A phenylalanine on a target strand, flanked by charged side chains, sits at the centre of this site on a BlaI/MecI/CopY family transcriptional regulator from Bacteroidaceae. The binder is a nanobody, numbered sequentially rather than by an antibody scheme. Structures and outcomes alike come from computation, not from any assay.

Target: MRPLTEREEEVMNFFWESGALSVRDVVTLHDEPRPSRTTVATFVKFLEQKGYLDHKAESTGFIYFPIIEREDYCGQNLKSVIRRYFDNS

Starting binder: QVQLVESGGGLVQAGGSLRLSCAASGFTISPNYIWWYRQAPGKEREWVAAISSSGRLIWYADSVKGRFTISRDNAKNTVYLQMNSLKPEDTAVYYCNVYNRLSVGRSEDYWGQGTQVTVSA

In silico complex, binder last:
Amino acid sequence: MRPLTEREEEVMNFFWESGALSVRDVVTLHDEPRPSRTTVATFVKFLEQKGYLDHKAESTGFIYFPIIEREDYCGQNLKSVIRRYFDNS
Amino acid sequence: QVQLVESGGGLVQAGGSLRLSCAASGFTISPNYIWWYRQAPGKEREWVAAISSSGRLIWYADSVKGRFTISRDNAKNTVYLQMNSLKPEDTAVYYCNVYNRLSVGRSEDYWGQGTQVTVSA
Repeated sequence: MRPLTEREEEVMNFFWESGALSVRDVVTLHDEPRPSRTTVATFVKFLEQKGYLDHKAESTGFIYFPIIEREDYCGQNLKSVIRRYFDNS
Repeated sequence: QVQLVESGGGLVQAGGSLRLSCAASGFTISPNYIWWYRQAPGKEREWVAAISSSGRLIWYADSVKGRFTISRDNAKNTVYLQMNSLKPEDTAVYYCNVYNRLSVGRSEDYWGQGTQVTVSA
């Protein structure tokens, strides 16, 4: 599982909270000032390429949904942190 | 032989409730994402609800939020859609869809035959 940048985590949080979203939905969910649609599309594409999102084609465009759950992402990071700092087994 | 069978549809008055079931045979649903779609006459098929393989991720179309609840019972190899506060605009054939990602760029979709839901005014 490849790690996310802080910006990518912010985008993934929208999907983990809301499920299936279009790029336009993600733009609308941001607080002001909102990122451009092009900027959001770029991050969504990166997340798909990293294997965090997949998409379905709908009549109005693509709808994206998460394929890596927050708990699995967070659990891997926590195990890595615990192992690194405590090294107890 | 892989098969999905939807059931539980019918005629109901506005404000009523129905519970749809989608029973799978020939494969197990536990590693799969499950979607409910609907298609009204003359309209495009649209998704309404989805549930992740673990059951931890659940999402709904805005038109049904607060009224519909998706759930899964992996032991019974079945997915449910509880539909409350039904409206005439919910009238459609409801389909379950099993999405199985095999690898990057490869996936399988399985569809049931659908079950009719009709909501009278």

That phenylalanine is the target's F65. Every substitution is in the binder and is judged against the baseline, the best design so far.

Q: Binder S52 hydrogen-bonds to target E69, R56 forms salt bridges with E69 and D72, and D109 with K56. Tighter or looser predicted binding after S52->D + R56->H + D109->E?

A: Much looser, with no reliable pose. Adding negative charge and removing positive charge beside two target acids probably causes repulsion.

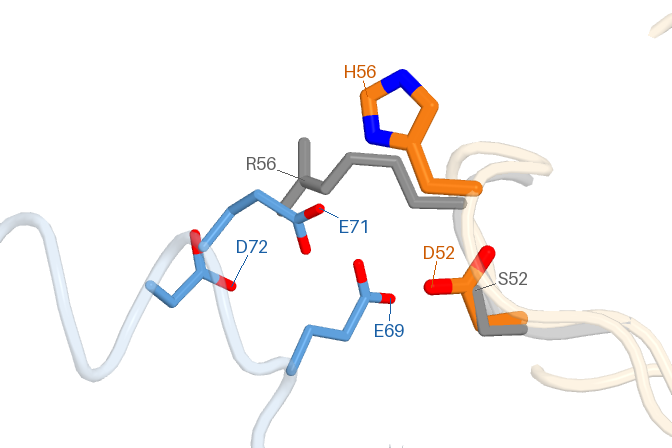
R56->H and S52->D overlaid on the baseline pose near target E69 and D72, with old side chains gray, new ones orange and target residues blue. Each close-up shows one of several predicted models, with close polar atoms joined by dashes; the text counts only contacts that most of the models share.

Q: Does R56->T + L57->W + Y99->S improve predicted binding? Alongside R56's salt bridges, binder L57 rests on target P66 and E69, while Y99 hydrogen-bonds to D54 and lies against K56 and F65.

A: No, it falls sharply, and the model cannot place the binder confidently. Tryptophan may crowd position 57, while serine leaves a gap at 99.

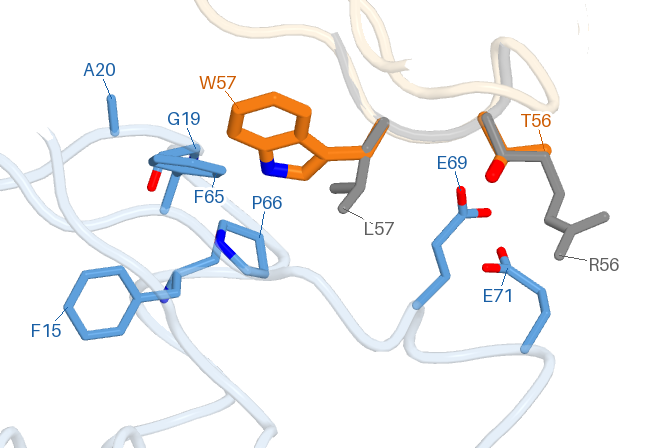
L57->W and R56->T overlaid on the baseline pose near target P66 and E69.

Q: How does Y33->M + Y99->N + R101->E alter the modelled interaction? Binder Y33 lies against target F65 and I67 and hydrogen-bonds to the P66 and I67 backbone. Y99 reaches D54, K56 and F65, and R101 pairs with D54 and touches I67.

A: It is greatly diminished, and the pose is uncertain. Losing two rings around F65 and pointing an acid at D54 could both contribute.

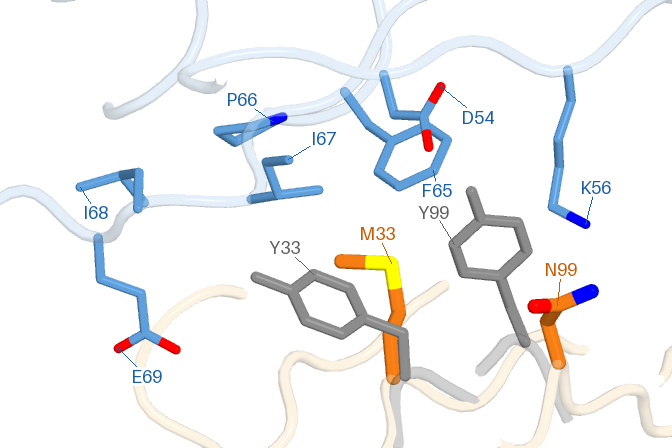
Y99->N and Y33->M overlaid on the baseline pose around target F65.

Q: Is predicted binding lower or higher after S52->A + R56->S + L57->A, at three CDR2 positions that all contact target E69?

A: Neither; essentially the same. Binder S56 hydrogen-bonds to E69, A57 rests against it and A52 only grazes it. Elsewhere Y33 and Y99 lose some contacts, while R101 gains a salt bridge to target E48. R56's salt bridges appear dispensable here, but the baseline stays.

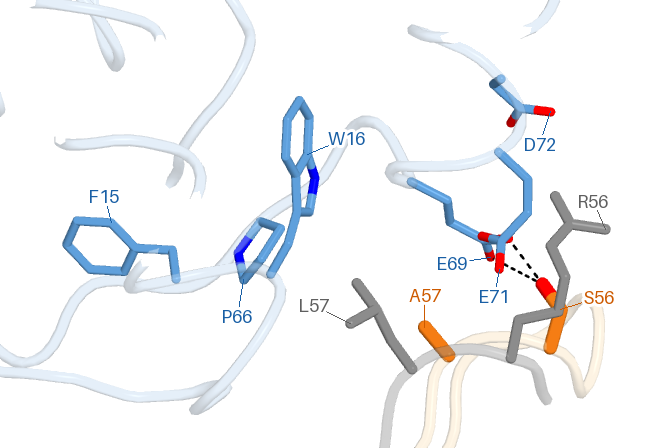
R56->S and L57->A near target P66, E69 and D72.

Q: Tighter or looser in the model after Y33->F + R56->K + Y99->T? Both binder tyrosines touch target F65 and make hydrogen bonds, and R56 pairs with E69 and D72.

A: Looser, without a dependable pose. Lysine keeps the charge, so the lost hydroxyl at 33 and ring at 99 are likelier causes.

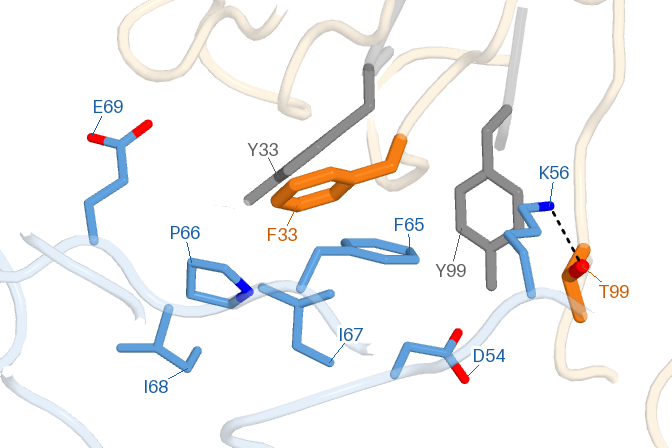
Y33->F and Y99->T around target F65.

Q: Binder S54 hydrogen-bonds to target E69, and Y33 and Y99 flank F65. Does Y33->S + S54->N + Y99->H help predicted binding?

A: No, it is worse, and no clear pose emerges. Serine is probably too short to cover F65 and I67 as Y33 does.

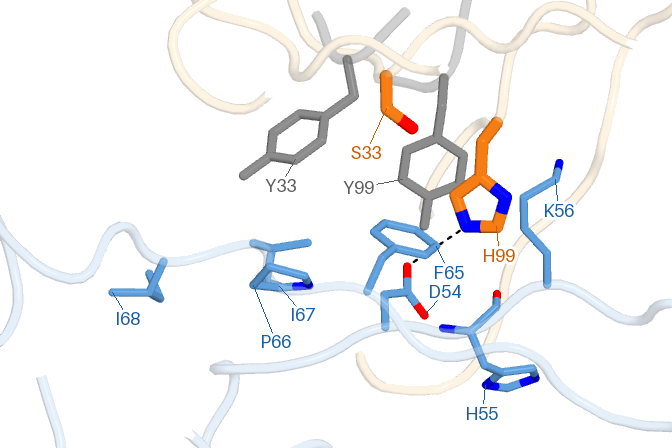
Y99->H and Y33->S near target D54, F65 and I67.

Q: What does S52->Y + L57->I + R101->E do to the computed interaction? Binder S52 and L57 meet target E69, and R101 pairs with D54.

A: It weakens greatly, leaving no trustworthy pose. Tyrosine may be too large for position 52, and glutamate may repel D54.

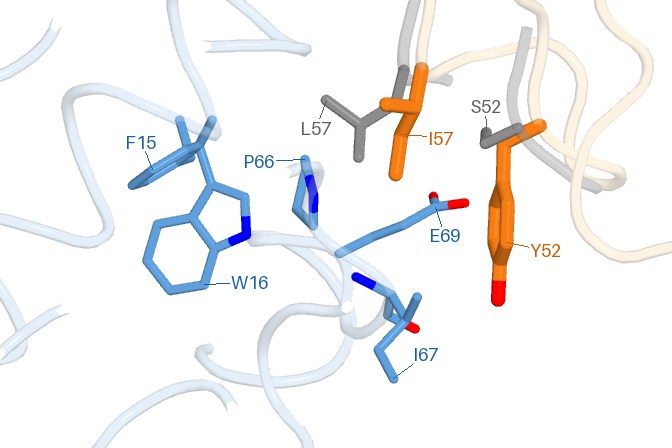
L57->I and S52->Y overlaid on the baseline pose near target P66 and E69.

Q: Is predicted binding lower or higher after Y33->R + Y99->S + R101->K, which replaces the tyrosines on target F65 and the arginine on D54?

A: Far lower, with the placement unresolved. Position 101 stays positive, so suspicion falls mainly on the lost aromatic packing.

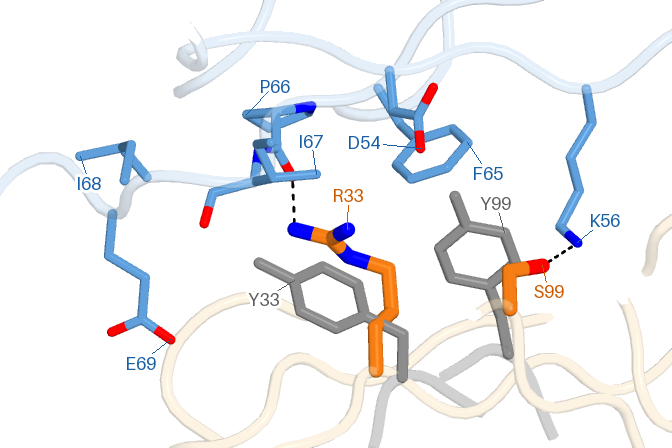
Y33->R and Y99->S around target F65.

Q: Binder L57 touches target P66 and E69, Y99 touches D54, K56 and F65, and R106 has no lasting contact. Tighter or looser predicted binding after L57->M + Y99->H + R106->G?

A: Neither, really, so nothing is carried forward. M57 keeps leucine's partners, while H99 touches only K56. Histidine's flat ring seems an adequate stand-in for tyrosine.

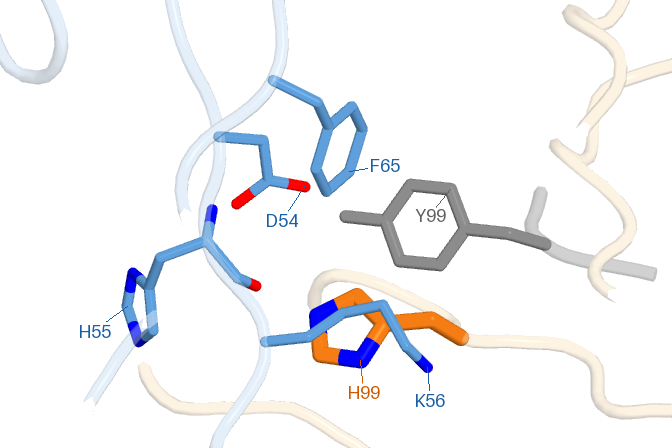
Y99->H beside target D54, K56 and F65.

Q: Does Y33->N + S54->R + D109->Y make the modelled binding better? The original residues contact target F65 and I67, E69, and K56, respectively.

A: No, it is much worse, and the binder finds no convincing position. Giving up both Y33's ring and the acid facing K56 may explain it.

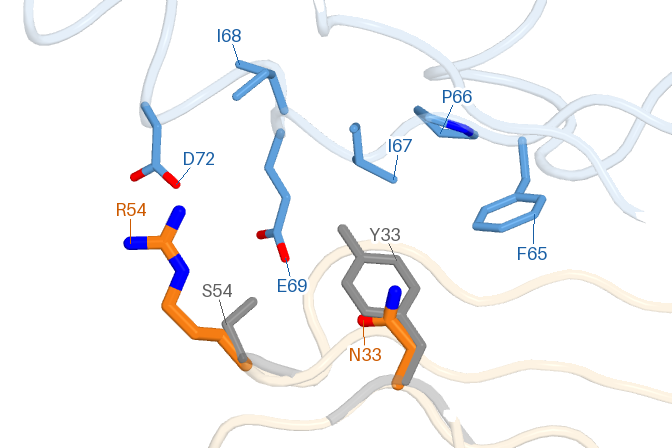
Y33->N and S54->R overlaid on the baseline pose near target F65 and E69.

Q: How does S54->N + L57->M + V104->I alter the predicted interaction? Binder S54 hydrogen-bonds to target E69, L57 lies on P66 and E69, and V104 has no regular partner.

A: It is enhanced, and this becomes the baseline. N54 keeps the hydrogen bond, M57 spreads along target P66, I67, I68 and E69, and I104 stays free. A few contacts disappear, including binder S52's bond to E69. Flexible methionine may fit this loop better, though it brings no net gain in trial 9.

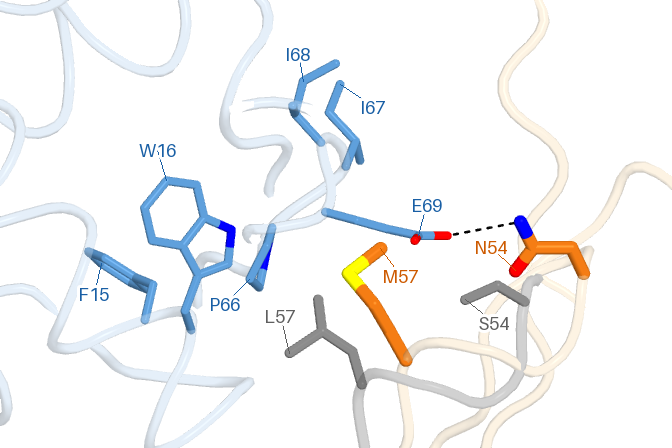
L57->M and S54->N along target P66 to E69.

Q: Is computed binding lower or higher after Y33->F + R56->E + R101->I? Binder Y33 bonds to the target's P66 backbone, and the arginines pair with E69 and D54.

A: Much lower, with no settled pose. All three polar links are forfeited, and an acid facing E69 probably adds repulsion.

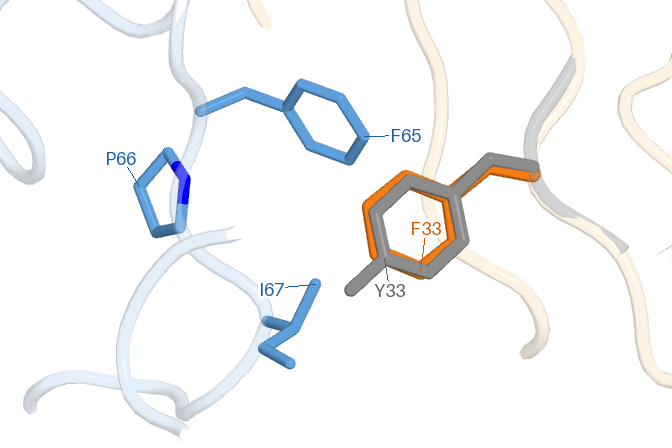
Y33->F overlaid on the baseline pose beside target F65, P66 and I67.

Q: Binder Y99 now bonds to the target's H55 backbone and leans on K56, D109 only brushes K56, and E108 has no steady partner. Tighter or looser predicted binding after Y99->H + E108->I + D109->E?

A: Tighter, and all three join the baseline. H99 hydrogen-bonds to target D54 and sits against K56 and F65, while E109 forms a salt bridge with K56, plausibly thanks to its longer reach. I108 stays free, and binder I104 now meets target E48. Since H99 and N54 are both in this design, Y33->S looks the likeliest liability in trial 6.

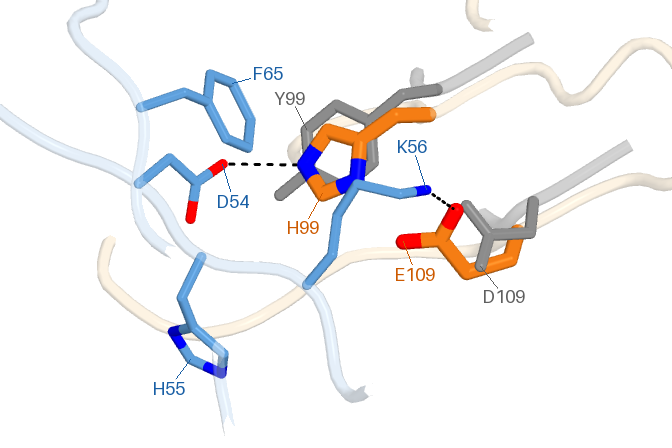
Y99->H and D109->E near target D54, K56 and F65.

Q: Does W35->D + R101->D + S107->T raise predicted binding? Binder W35 covers target A20, K56, I63 and F65, R101 contacts D54 and I67, and S107 has no stable contact.

A: No, it drops steeply, and the pose is in doubt. One aspartate faces a largely nonpolar patch and the other faces D54, both probably costly.

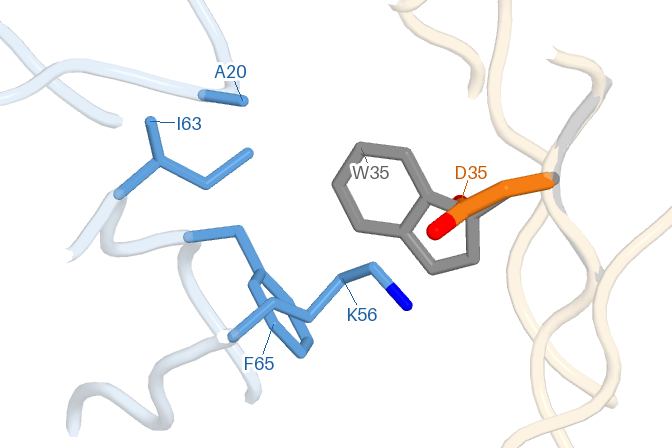
W35->D overlaid on the baseline pose near target A20, K56, I63 and F65.

Q: How does Y33->F + I104->L + S107->P change the modelled interaction? Binder Y33 rests on target F65 and I67, I104 on E48 and Q49, and S107 on nothing consistently.

A: It is greatly diminished, and the binder shifts. F33 leaves F65 for target P66 through E69, L104 loses contact, and P107 skims D54 and I67. Binder W35 also loses K56 and I63. The missing hydroxyl or a proline-stiffened CDR3 could be responsible.

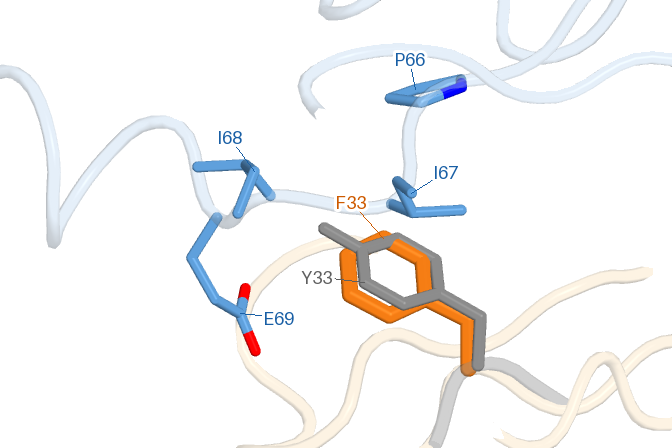
Y33->F near target P66 to E69, with the old binder overlaid on the new pose.

Q: Is predicted binding lower or higher after N32->D + I34->V + N100->K, at three binder positions without steady target contact?

A: Higher, and this becomes the baseline. The new residues make no lasting contact either, so contacts do not explain the gain. An effect on loop shape is possible.

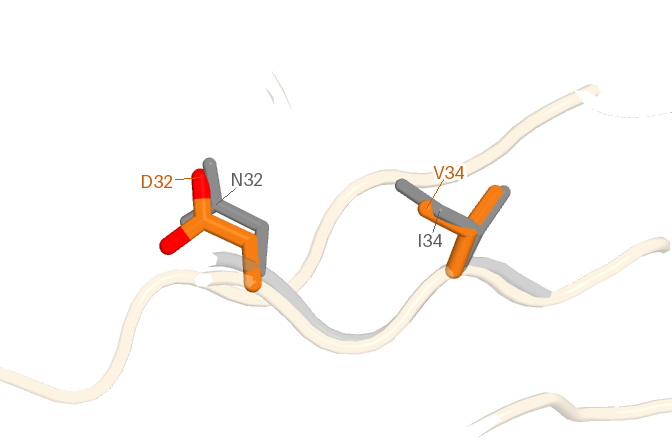
N32->D and I34->V, with no target residue close enough to draw.

Q: Tighter or looser in the model after Y33->S + R56->N + I104->F? Binder Y33 contacts target F65, P66 and I67, R56 pairs with E69 and D72, and I104 touches E48 and Q49.

A: Far looser, with no credible pose. Losing Y33 is again a plausible cause, though the other substitutions may share the blame.

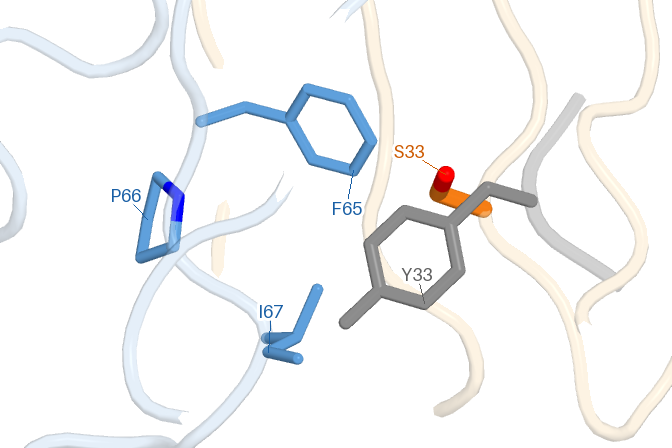
Y33->S beside target F65, P66 and I67.

The best design is that of trial 16, which also carries the substitutions of trials 11 and 13. It is predicted to bind far better than the start, with moderate confidence in its interface.

Final binder: QVQLVESGGGLVQAGGSLRLSCAASGFTISPDYVWWYRQAPGKEREWVAAISSNGRMIWYADSVKGRFTISRDNAKNTVYLQMNSLKPEDTAVYYCNVHKRLSIGRSIEYWGQGTQVTVSA

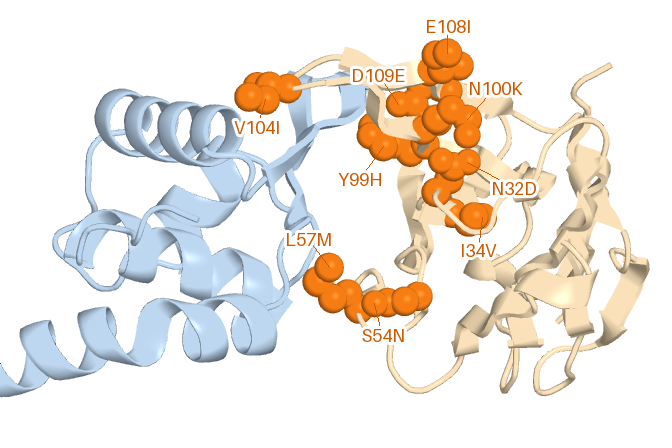
The final complex, with the target pale blue, the binder pale orange and side chains that differ from the start as orange spheres.

Q: What does this target want from a binder?

A: The predictions favor aromatic side chains around target F65: binder Y33, W35, W59 and tyrosine or histidine at 99. Every variant that replaces Y33 fares worse, even with phenylalanine, although none changes it alone.

Around that core they favor complementary charges, with binder R101 facing target D54 and an acid at 109 facing K56. Target E69 suits hydrogen-bond donors at binder 54 and 56, with methionine at 57 along the neighbouring loop, though this edge also tolerates small residues.

They disfavor acids at binder 35, 52, 56 and 101, bulky rings at 52 and 57, and small polar residues at 99. Because substitutions always come in groups, each of these preferences remains an inference.